# Fitting a nanobody to a plasmid stabilization protein

An isoleucine on one of the target's helices sits where two binder loops meet, touched by both CDR2 and CDR3 of our starting nanobody. Around it lie leucines, valines, acidic side chains and an accessible stretch of strand backbone. The target is a plasmid stabilization protein from Opitutae, possibly just one domain of it.

Target sequence: MGFEVILSAQAGRDLESIVRFLAQRNPAAAERLGNALIDDALSLADFPHRGGLLRERPGFRRIVHRPWFVILYRVDETRALVEIVRFWDARQDPAALAGLSLVQE

Starting nanobody: QVQLVESGGGLAQAGGSLRLSCAASGRTISGLSMAWFRQPPGKEREFVAAGYGSGIYTYYADSVKGRFTISRDNAKNTVYLQMNSLKPEDTAVYYCAAAESLNIRYEEFYDYWGQGTQVTVSS

Here is the predicted structure of the unmutated complex.
């Protein structure tokens, strides 16, 4: 049994906005995108630390759902919990990418 | 806390349709994963369908895909399961469940459960 994965309220709104934007043009593709983003978030149940730590946001990690969706999250080791904090479409908010630099190892 | 009450079960003929409802109270469902599970006679409870949001993510067991549709009405705080092309093997007690977790396929992540509604499909 891996970590439990939950969405913050804002991450839920992010996901709906991303999917709704695509659904206006291609409902089937929007459904596939929503499923794929949720599936990527769920992969963190088994691999909670696979995303790199962020320099500008201490304690937060990110993964990228190719080619341009960023999933921001944090891990609560004590509760075995992954909280998804944000989903971003990097094409539509390039300034947010500046805050996503990884900590050098 | 969330209380869940299922309704709409009953007897159907093979090939027929039923629509189950799950009314939630105590909390809005607009942030919850909502699912249907079923327990066939003499078998363990099994996953049927789940959804998050107003349709942005849904998942179905292979045995019901294409025949069953999960949906929700956030204004009525209610989740539905439309069951079409019913088969005798769909006979079971159907349970509505709710969770904050995205781990929607596994019953151990569901914190709130209804009492169940019987669906019987005759040949």
């Amino acid at each position: 049994m891996g970590f439990e994965v939950i969405l913050s309220a804002q991450a839920g709104r992010d996901l709906e906005s991303i999917v709704r934007f695509l659904a206006q043009r291609n409902p089937a593709a929007a459904e596939r995108l929503g499923n794929a983003l949720i599936d990527d978030a769920l992969s963190l149940a088994d691999f909670p630390h696979r995303g790199g730590l962020l320099r500008e946001r201490p304690g937060f990690r990110r993964i990228v759902h190719r080619p341009w969706f960023v999933i921001l999250y944090r891990v609560d080791e004590t509760r075995a919990l992954v909280e998804i904090v944000r989903f971003w479409d990097a094409r539509q908010d390039p300034a947010a990418l500046a805050g996503l630099s990884l900590v050098q190892e | 806390q969330v209380q869940l009450v299922e309704s709409g079960g009953g007897l159907a003929q093979a090939g027929g349709s039923l629509r189950l409802s799950c009314a939630a109270s105590g909390r809005t469902i607009s942030g919850l994963s909502m699912a249907w599970f079923r327990q066939p006679p003499g078998k363990e409870r099994e996953f049927v369908a789940a959804g998050y949001g107003s349709g942005i993510y849904t998942y179905y067991a292979d045995s019901v895909k294409g025949r069953f549709t999960i949906s929700r009405d956030n204004a009525k705080n209610t989740v539905y399961l439309q069951m079409n092309s019913l088969k005798p093997e769909d006979t079971a007690v159907y349970y509505c469940a709710a969770a904050e977790s995205l781990n929607i396929r596994y019953e151990e992540f569901y914190d709130y459960w209804g009492q169940g509604t019987q669906v019987t499909v005759s040949s």

Every structure here is computed, and every verdict on binding is a prediction about the interface, not a measurement. Each mutant is built on and compared with the template, the best design so far. All swaps are in the binder, which is numbered sequentially rather than by an antibody scheme.

## 1. Positions 58, 105 and 109

We put arginine in place of Thr58, histidine in place of Arg105 and leucine in place of Phe109. Thr58 grazes target Glu31 and Asn35, Arg105 forms a salt bridge with target Asp39, and Phe109 rests against target Met1 and Glu4. Would you expect a looser hold?

Prediction: Yes, much looser.

No reliable pose emerges. Histidine is shorter than arginine and mostly uncharged, so the salt bridge probably suffers, but any of the swaps could contribute.

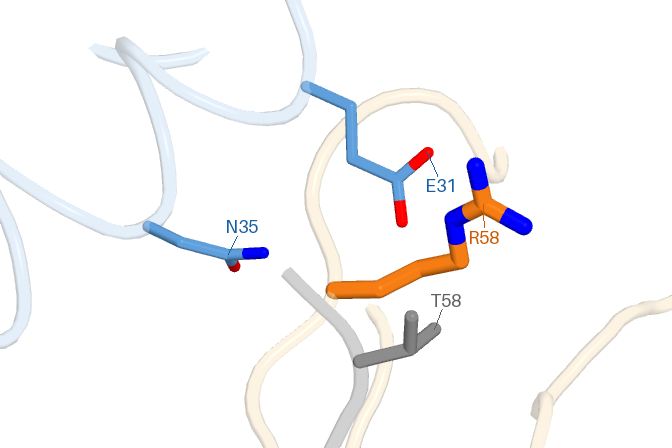
Arginine in place of Thr58 near target Glu31 and Asn35, with the old side chain gray, the new one orange and the target blue. Dashes in these pictures mark polar contacts in a single prediction; the discussion ignores those that don't recur across predictions.

## 2. Positions 54, 56 and 57

This CDR2 mutant has lysine in place of Ser54, phenylalanine in place of Ile56 and glycine in place of Tyr57. Ser54 brushes target Glu16, and Ile56 lies against target Leu15, Glu16 and Val19. Tyr57 contacts target Asn35 and Ile38 and hydrogen-bonds to Asp39. Is this an upgrade?

Prediction: No, it's a large downgrade.

The binder's placement becomes uncertain, leaving no contacts to explain why.

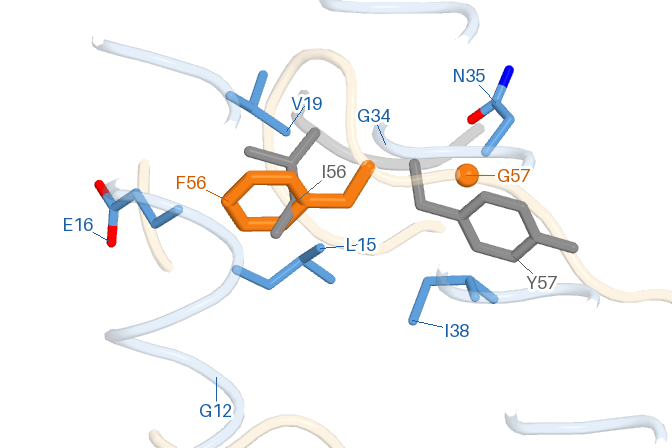
Phenylalanine in place of Ile56 and glycine in place of Tyr57, with target Leu15, Val19, Asn35 and Ile38.

## 3. Positions 56, 57, 58 and 109

Phenylalanine in place of Ile56 and glycine in place of Tyr57 now come with glutamine in place of Thr58 and lysine in place of Phe109. The old residues touch the target's helices and, for Phe109, its N-terminal end. Would this mutant be preferred?

Prediction: Yes, it binds better and becomes the template.

Phe56 keeps isoleucine's contacts and reaches target Glu31, Gly34 and Ile38, while the Gly57 backbone hydrogen-bonds to target Asn35. Gln58 and Lys109 touch little, and binder Tyr52 shifts from target Leu7 to Ile38. The new ring plausibly fills the space between the helices better. Mutant 2 has it too, so either Lys54 hurts there or the other swaps help here.

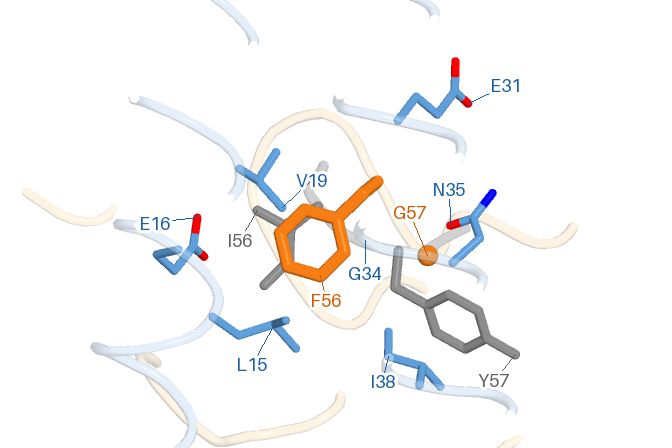
Phenylalanine in place of Ile56 and glycine in place of Tyr57, with target Leu15, Val19, Gly34, Asn35 and Ile38.

## 4. Positions 30 and 99

Next come histidine in place of Ser30, which skims target Ala9 and Arg13 from CDR1, and arginine in place of Ala99, a CDR3 residue with no lasting contact. Affinity-enhancing, reducing or neutral?

Prediction: Affinity-enhancing, and both swaps are kept.

His30 settles against target Ala9 and Arg13, and Arg99 forms a salt bridge with target Glu4. Both longer side chains seem to close gaps, though their contributions can't be separated.

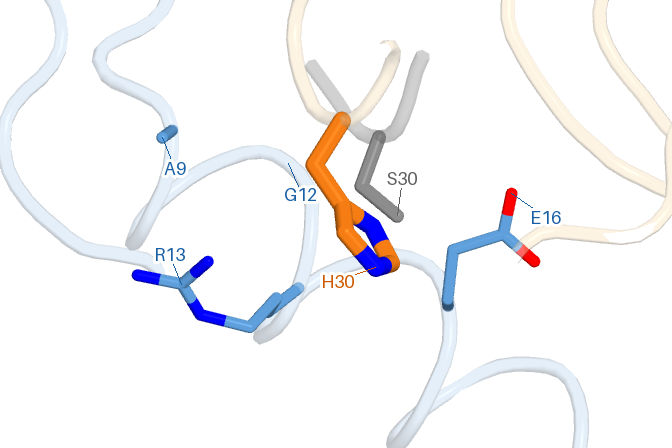
Histidine in place of Ser30, with target Ala9, Arg13 and Glu16.

## 5. Positions 52, 55, 57 and 105

Take asparagine in place of Tyr52, tyrosine in place of Gly55, valine in place of Gly57 and alanine in place of Arg105. On the target, Tyr52 contacts Ile38, Gly55 grazes Glu31 and Gly57 bonds to Asn35; Arg105 now has no regular partner. Does the hold loosen?

Prediction: Yes, sharply.

There is no dependable pose. Losing a ring while filling in both glycines may distort CDR2.

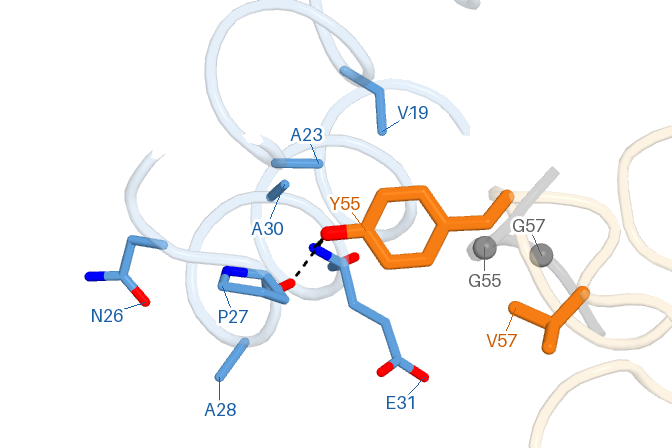
Tyrosine in place of Gly55 and valine in place of Gly57, with target Val19, Ala23 and Glu31.

## 6. Positions 30, 31, 54 and 57

Here we have serine in place of His30, serine in place of Gly31, glycine in place of Ser54 and tyrosine in place of Gly57. His30 contacts target Ala9 and Arg13, and Gly31 skims target Leu7, Ser8 and Gly12. The Ser54 and Gly57 backbones bond to target Glu16 and Asn35, respectively. An upgrade?

Prediction: No, a steep downgrade.

The model can't settle on a pose. Tyr57 fits the starting design, but perhaps lacks room beside Phe56.

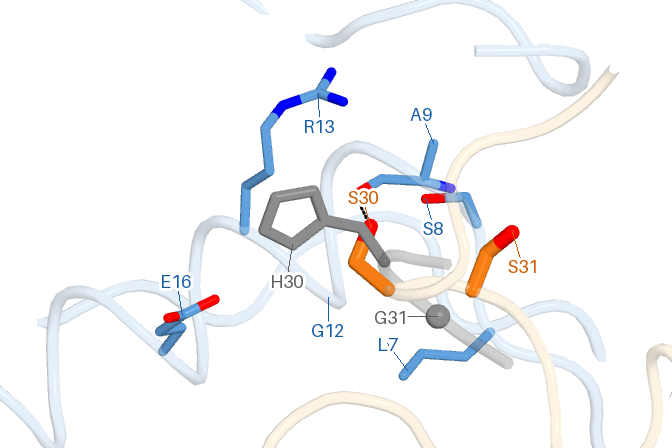
Serine in place of both His30 and Gly31, with target Ala9, Gly12 and Arg13.

## 7. Positions 34, 100 and 104

Now try valine in place of Met34, aspartate in place of Glu100 and phenylalanine in place of Ile104. Only Glu100 reaches the target, lightly, at Val5, Ile6 and Leu7. Would this mutant be preferred?

Prediction: Yes, it binds better, and all three swaps carry forward.

Phe104 meets target Leu42, a natural hydrophobic partner, while Asp100 only grazes target Ile6 and Val34 stays clear. Binder Tyr59 gains a hydrogen bond to target Asp39, Ser101 bonds to the target's Val5 backbone, and Tyr52 regains target Leu7. His30 leaves target Ala9 and Arg13. The benefit may come from this broader resettling.

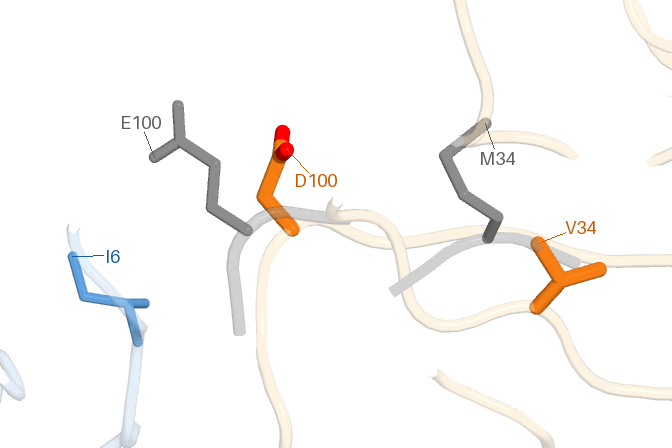
Aspartate in place of Glu100 and valine in place of Met34, with target Ile6.

## 8. Positions 56, 99, 100 and 102

This mutant has proline in place of Phe56, threonine in place of Arg99, tyrosine in place of Asp100 and phenylalanine in place of Leu102. Phe56 spans the target's helices, Arg99 pairs with target Glu4, and Asp100 grazes target Ile6. Leu102 contacts target Leu7 and Leu42 and bonds backbone to backbone with Val5. Enhancing, reducing or neutral?

Prediction: Strongly affinity-reducing.

No convincing complex forms, probably because both loops give up established contacts at once.

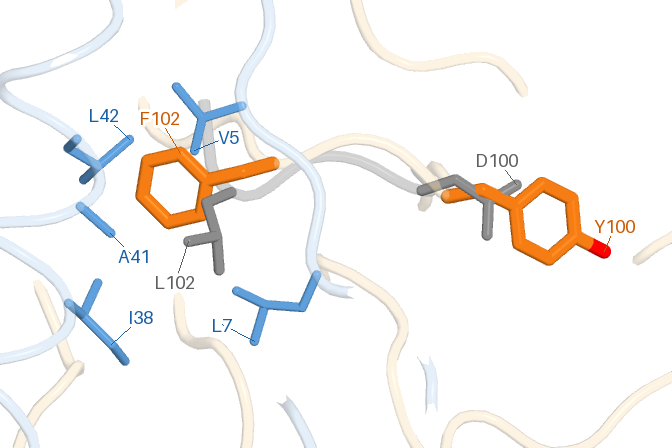
Phenylalanine in place of Leu102 and tyrosine in place of Asp100, overlaid on the template's pose with target Leu7, Ile38 and Leu42.

## 9. Positions 55, 56, 57 and 109

Consider proline in place of Gly55, tryptophan in place of Phe56, isoleucine in place of Gly57 and serine in place of Lys109. The first three old residues meet the target's helices, and Lys109 brushes target Glu4. Would you expect a looser hold?

Prediction: Yes, far looser.

The pose is unresolved. A stiffer, bulkier CDR2 may not fit against the helices.

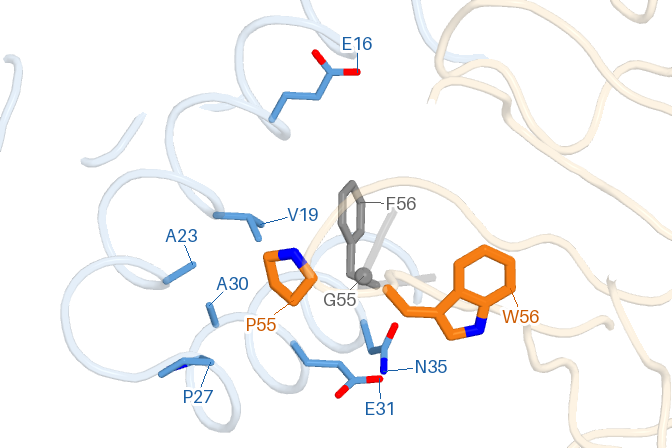
Tryptophan in place of Phe56 and proline in place of Gly55, with target Glu16, Val19 and Glu31.

## 10. Positions 56 and 102

We put tyrosine in place of Phe56, which contacts target Leu15, Val19 and Ile38, and histidine in place of Leu102, which contacts target Leu7 and Leu42. Is that an upgrade?

Prediction: No, it's a major downgrade.

No trustworthy pose appears. Both swaps bring polar atoms to greasy surroundings, where shedding water is likely costly.

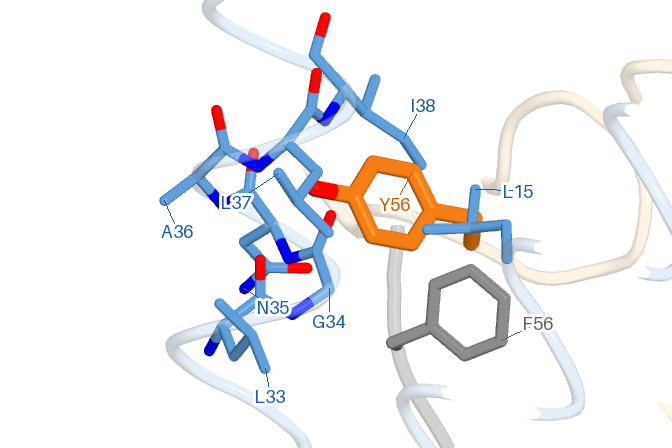
Tyrosine in place of Phe56, overlaid on the template's pose with target Leu15, Gly34 and Ile38.

## 11. Position 31

The only swap is serine in place of Gly31, which now has no consistent target contact. Would the mutant be preferred?

Prediction: No, the template binds better.

Ser31 stays clear of the target too, but neighboring His30 loses a hydrogen bond to target Glu16. A change in CDR1's shape could be responsible.

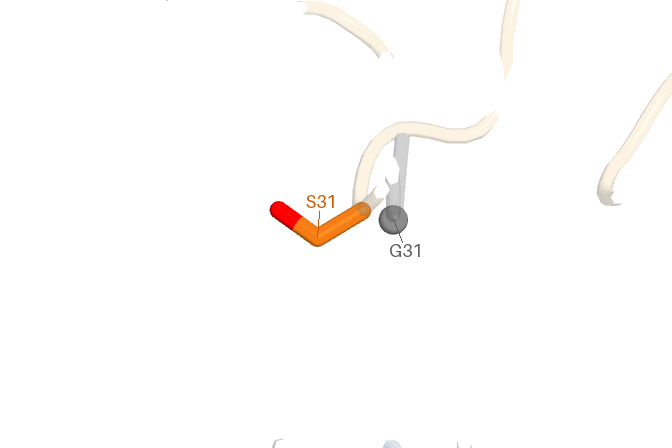
Serine in place of Gly31, with no target residue close enough to draw.

## 12. Positions 31 and 101

Serine in place of Gly31, off the interface, is joined by glycine in place of Ser101, which hydrogen-bonds to target Glu4 and the Val5 backbone. Enhancing, reducing or neutral?

Prediction: Heavily affinity-reducing.

The mutant has no clear pose. Since Ser31 alone costs less, losing Ser101 probably adds to the damage: glycine has no hydroxyl and makes a loop floppier.

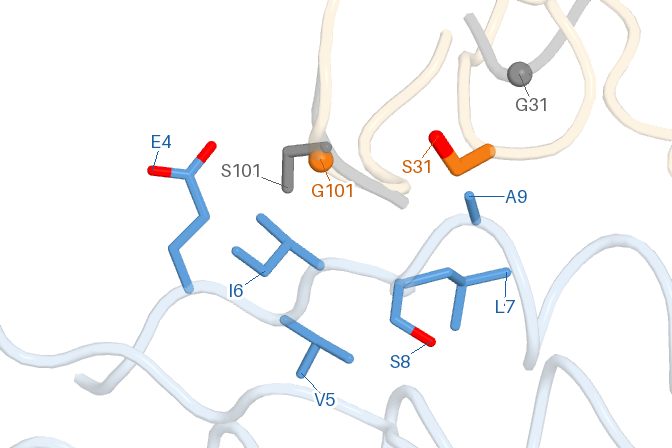
Glycine in place of Ser101 and serine in place of Gly31, with target Glu4, Val5 and Ile6.

## 13. Positions 57, 100, 101 and 103

Take leucine in place of Gly57, phenylalanine in place of Asp100, glycine in place of Ser101 and isoleucine in place of Asn103. Gly57 bonds to target Asn35 and Asp100 grazes target Ile6. Ser101 and Asn103 both contact target Glu4 and bond to the Val5 backbone, with Asn103 also reaching the Phe3 backbone. Does the hold loosen?

Prediction: Yes, drastically.

No credible pose remains. Neither glycine nor isoleucine has a polar side chain to offer the target's strand, which is one likely reason.

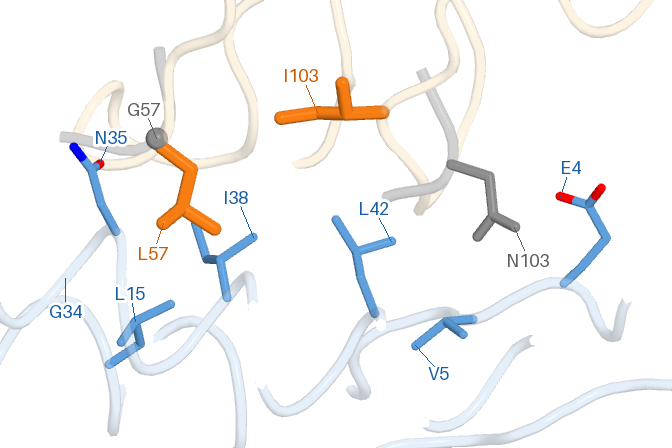
Isoleucine in place of Asn103 and leucine in place of Gly57, overlaid on the template's pose with target Glu4, Val5 and Asn35.

## 14. Position 33

Threonine in place of Ser33 adds a methyl group to a CDR1 residue with no regular target contact. An upgrade?

Prediction: Yes, it's an upgrade, and the new template.

Thr33 makes no lasting contact either, so the contacts don't explain the gain.

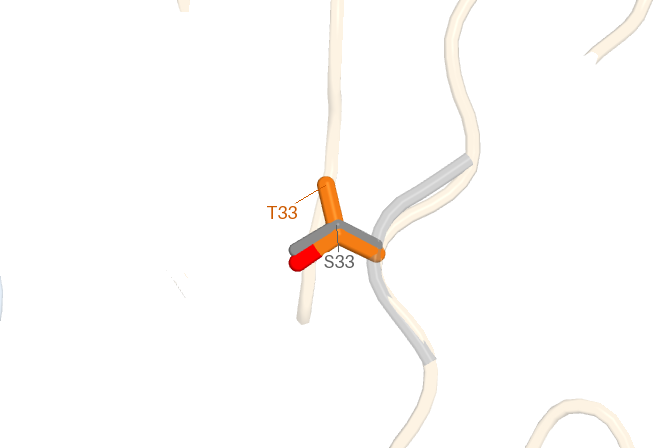
Threonine in place of Ser33, with no target residue within drawing range.

## 15. Positions 55, 56, 59 and 102

Here are leucine in place of Gly55, tyrosine in place of Phe56, arginine in place of Tyr59 and isoleucine in place of Leu102. Gly55 skims target Glu31, and Phe56 and Leu102 occupy their hydrophobic patches. Tyr59 lies against target Ile38 and hydrogen-bonds to Asp39. Would this mutant be preferred?

Prediction: No, the template binds better.

Leu55 reaches target Val19, and Tyr56 keeps most of the ring's contacts. Arg59 bonds to target Asn35 and forms a salt bridge with Asp39, while Ile102 adds packing against target Val5, Ile38 and Ala41. However, binder positions 52 and 59 both lose target Ile38, which may outweigh those additions. The pose survives with Tyr56, casting suspicion on His102 in mutant 10.

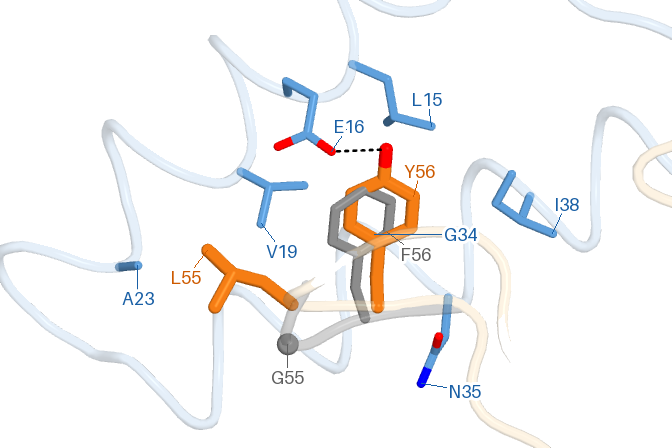
Tyrosine in place of Phe56 and leucine in place of Gly55, with target Leu15, Val19 and Ile38.

## 16. Position 102

Asparagine in place of Leu102 changes the side chain that meets target Leu7 and Leu42. Enhancing, reducing or neutral?

Prediction: Severely affinity-reducing.

This swap alone leaves the pose undefined. Asparagine is close to leucine in size but polar, so the patch appears to need a hydrophobic partner.

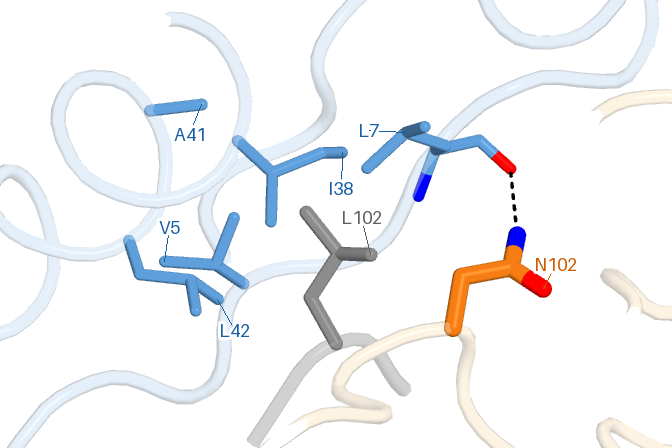
Asparagine in place of Leu102, with target Val5, Leu7, Ile38 and Leu42.

## 17. Position 31

Serine in place of Gly31, still away from the target, is now tested with Thr33 present. Would you expect a looser hold?

Prediction: No, the hold is about the same, and the template stays.

Ser31 finds no partner, and binder His30 slips off target Glu16. The penalty in mutant 11 may depend on context or reflect variation between predictions.

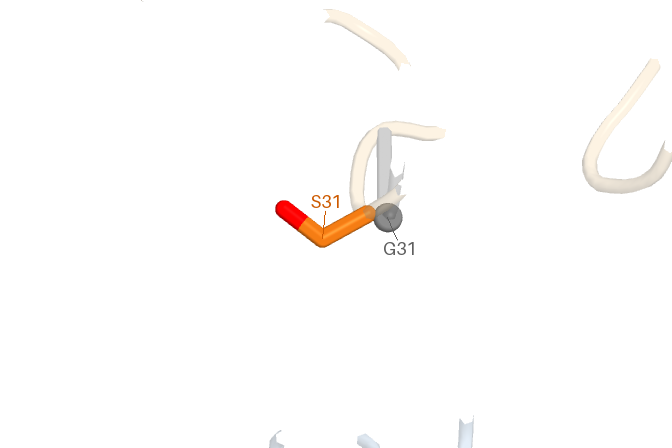
Serine in place of Gly31, with no target residue near enough to show.

## 18. Position 59

We put leucine in place of Tyr59, which touches target Ile38 and hydrogen-bonds to Asp39. Is it an upgrade?

Prediction: No, it's a big downgrade.

Leu59 loses both contacts, and binder Phe104 leaves target Leu42. Binder His30 shifts to target Ala9 and Arg13, and Ser54 gains a bond to target Glu16, without making up the loss. Leucine presumably lacks the reach and polar tip this position needs.

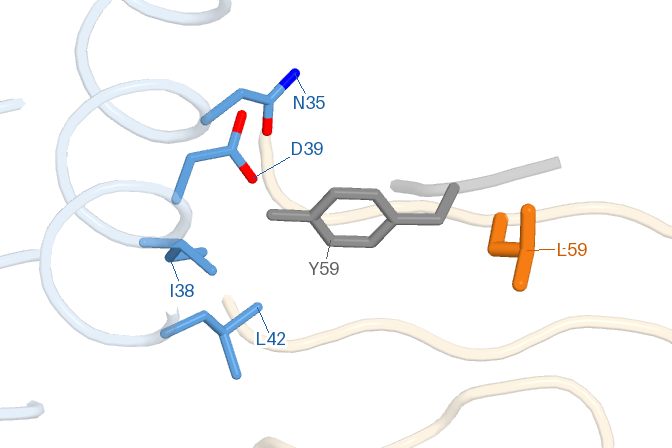
Leucine in place of Tyr59, with target Ile38, Asp39 and Leu42.

## 19. Position 52

Phenylalanine in place of Tyr52 removes the hydroxyl from a ring that contacts target Leu7 and Ile38. Would the mutant be preferred?

Prediction: No; neither binds clearly better, so Tyr52 stays.

Phe52 keeps target Ile38 but loses Leu7, suggesting that the hydroxyl is dispensable.

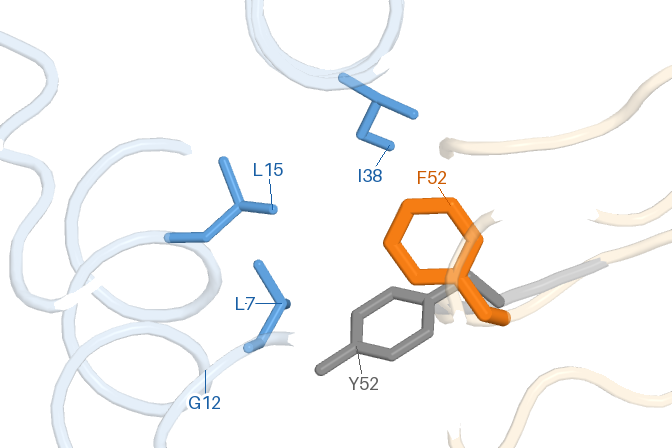
Phenylalanine in place of Tyr52, with target Leu7, Leu15 and Ile38.

## What this target wants

The best design is mutant 14, which also carries the swaps from mutants 3, 4 and 7. Its interface is modelled with confidence, and it is predicted to bind far better than the starting nanobody.

Final sequence: QVQLVESGGGLAQAGGSLRLSCAASGRTIHGLTVAWFRQPPGKEREFVAAGYGSGFGQYYADSVKGRFTISRDNAKNTVYLQMNSLKPEDTAVYYCAARDSLNFRYEEKYDYWGQGTQVTVSS

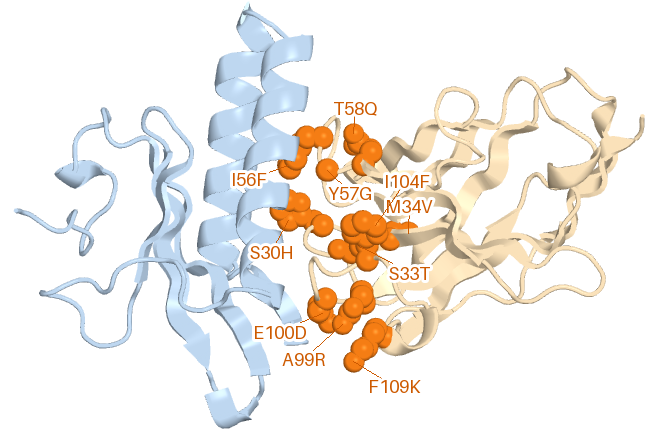
The final complex, with the target pale blue, the binder pale orange and side chains that differ from the start as orange spheres.

Against the target's helices, the predictions favor an aromatic CDR2: Phe56 among target Leu15, Val19 and Ile38, tyrosine or phenylalanine at binder position 52, and Tyr59 reaching both target Ile38 and Asp39. Gly57 bonds to target Asn35 through its backbone. Every larger replacement for it fares badly, though always alongside other swaps.

In CDR3, they favor hydrophobic Leu102 against target Leu7 and Leu42, with Phe104 nearby. Polar Ser101 and Asn103 hydrogen-bond along the target's strand, and positively charged Arg99 pairs with target Glu4. In CDR1, His30 rests against target Glu16, and Thr33 is preferred for reasons the contacts don't show.

The clearest things to avoid, by these predictions, are a polar side chain at binder position 102 and a short, greasy one at 59. Removing the polar side chains that face the strand also looks costly.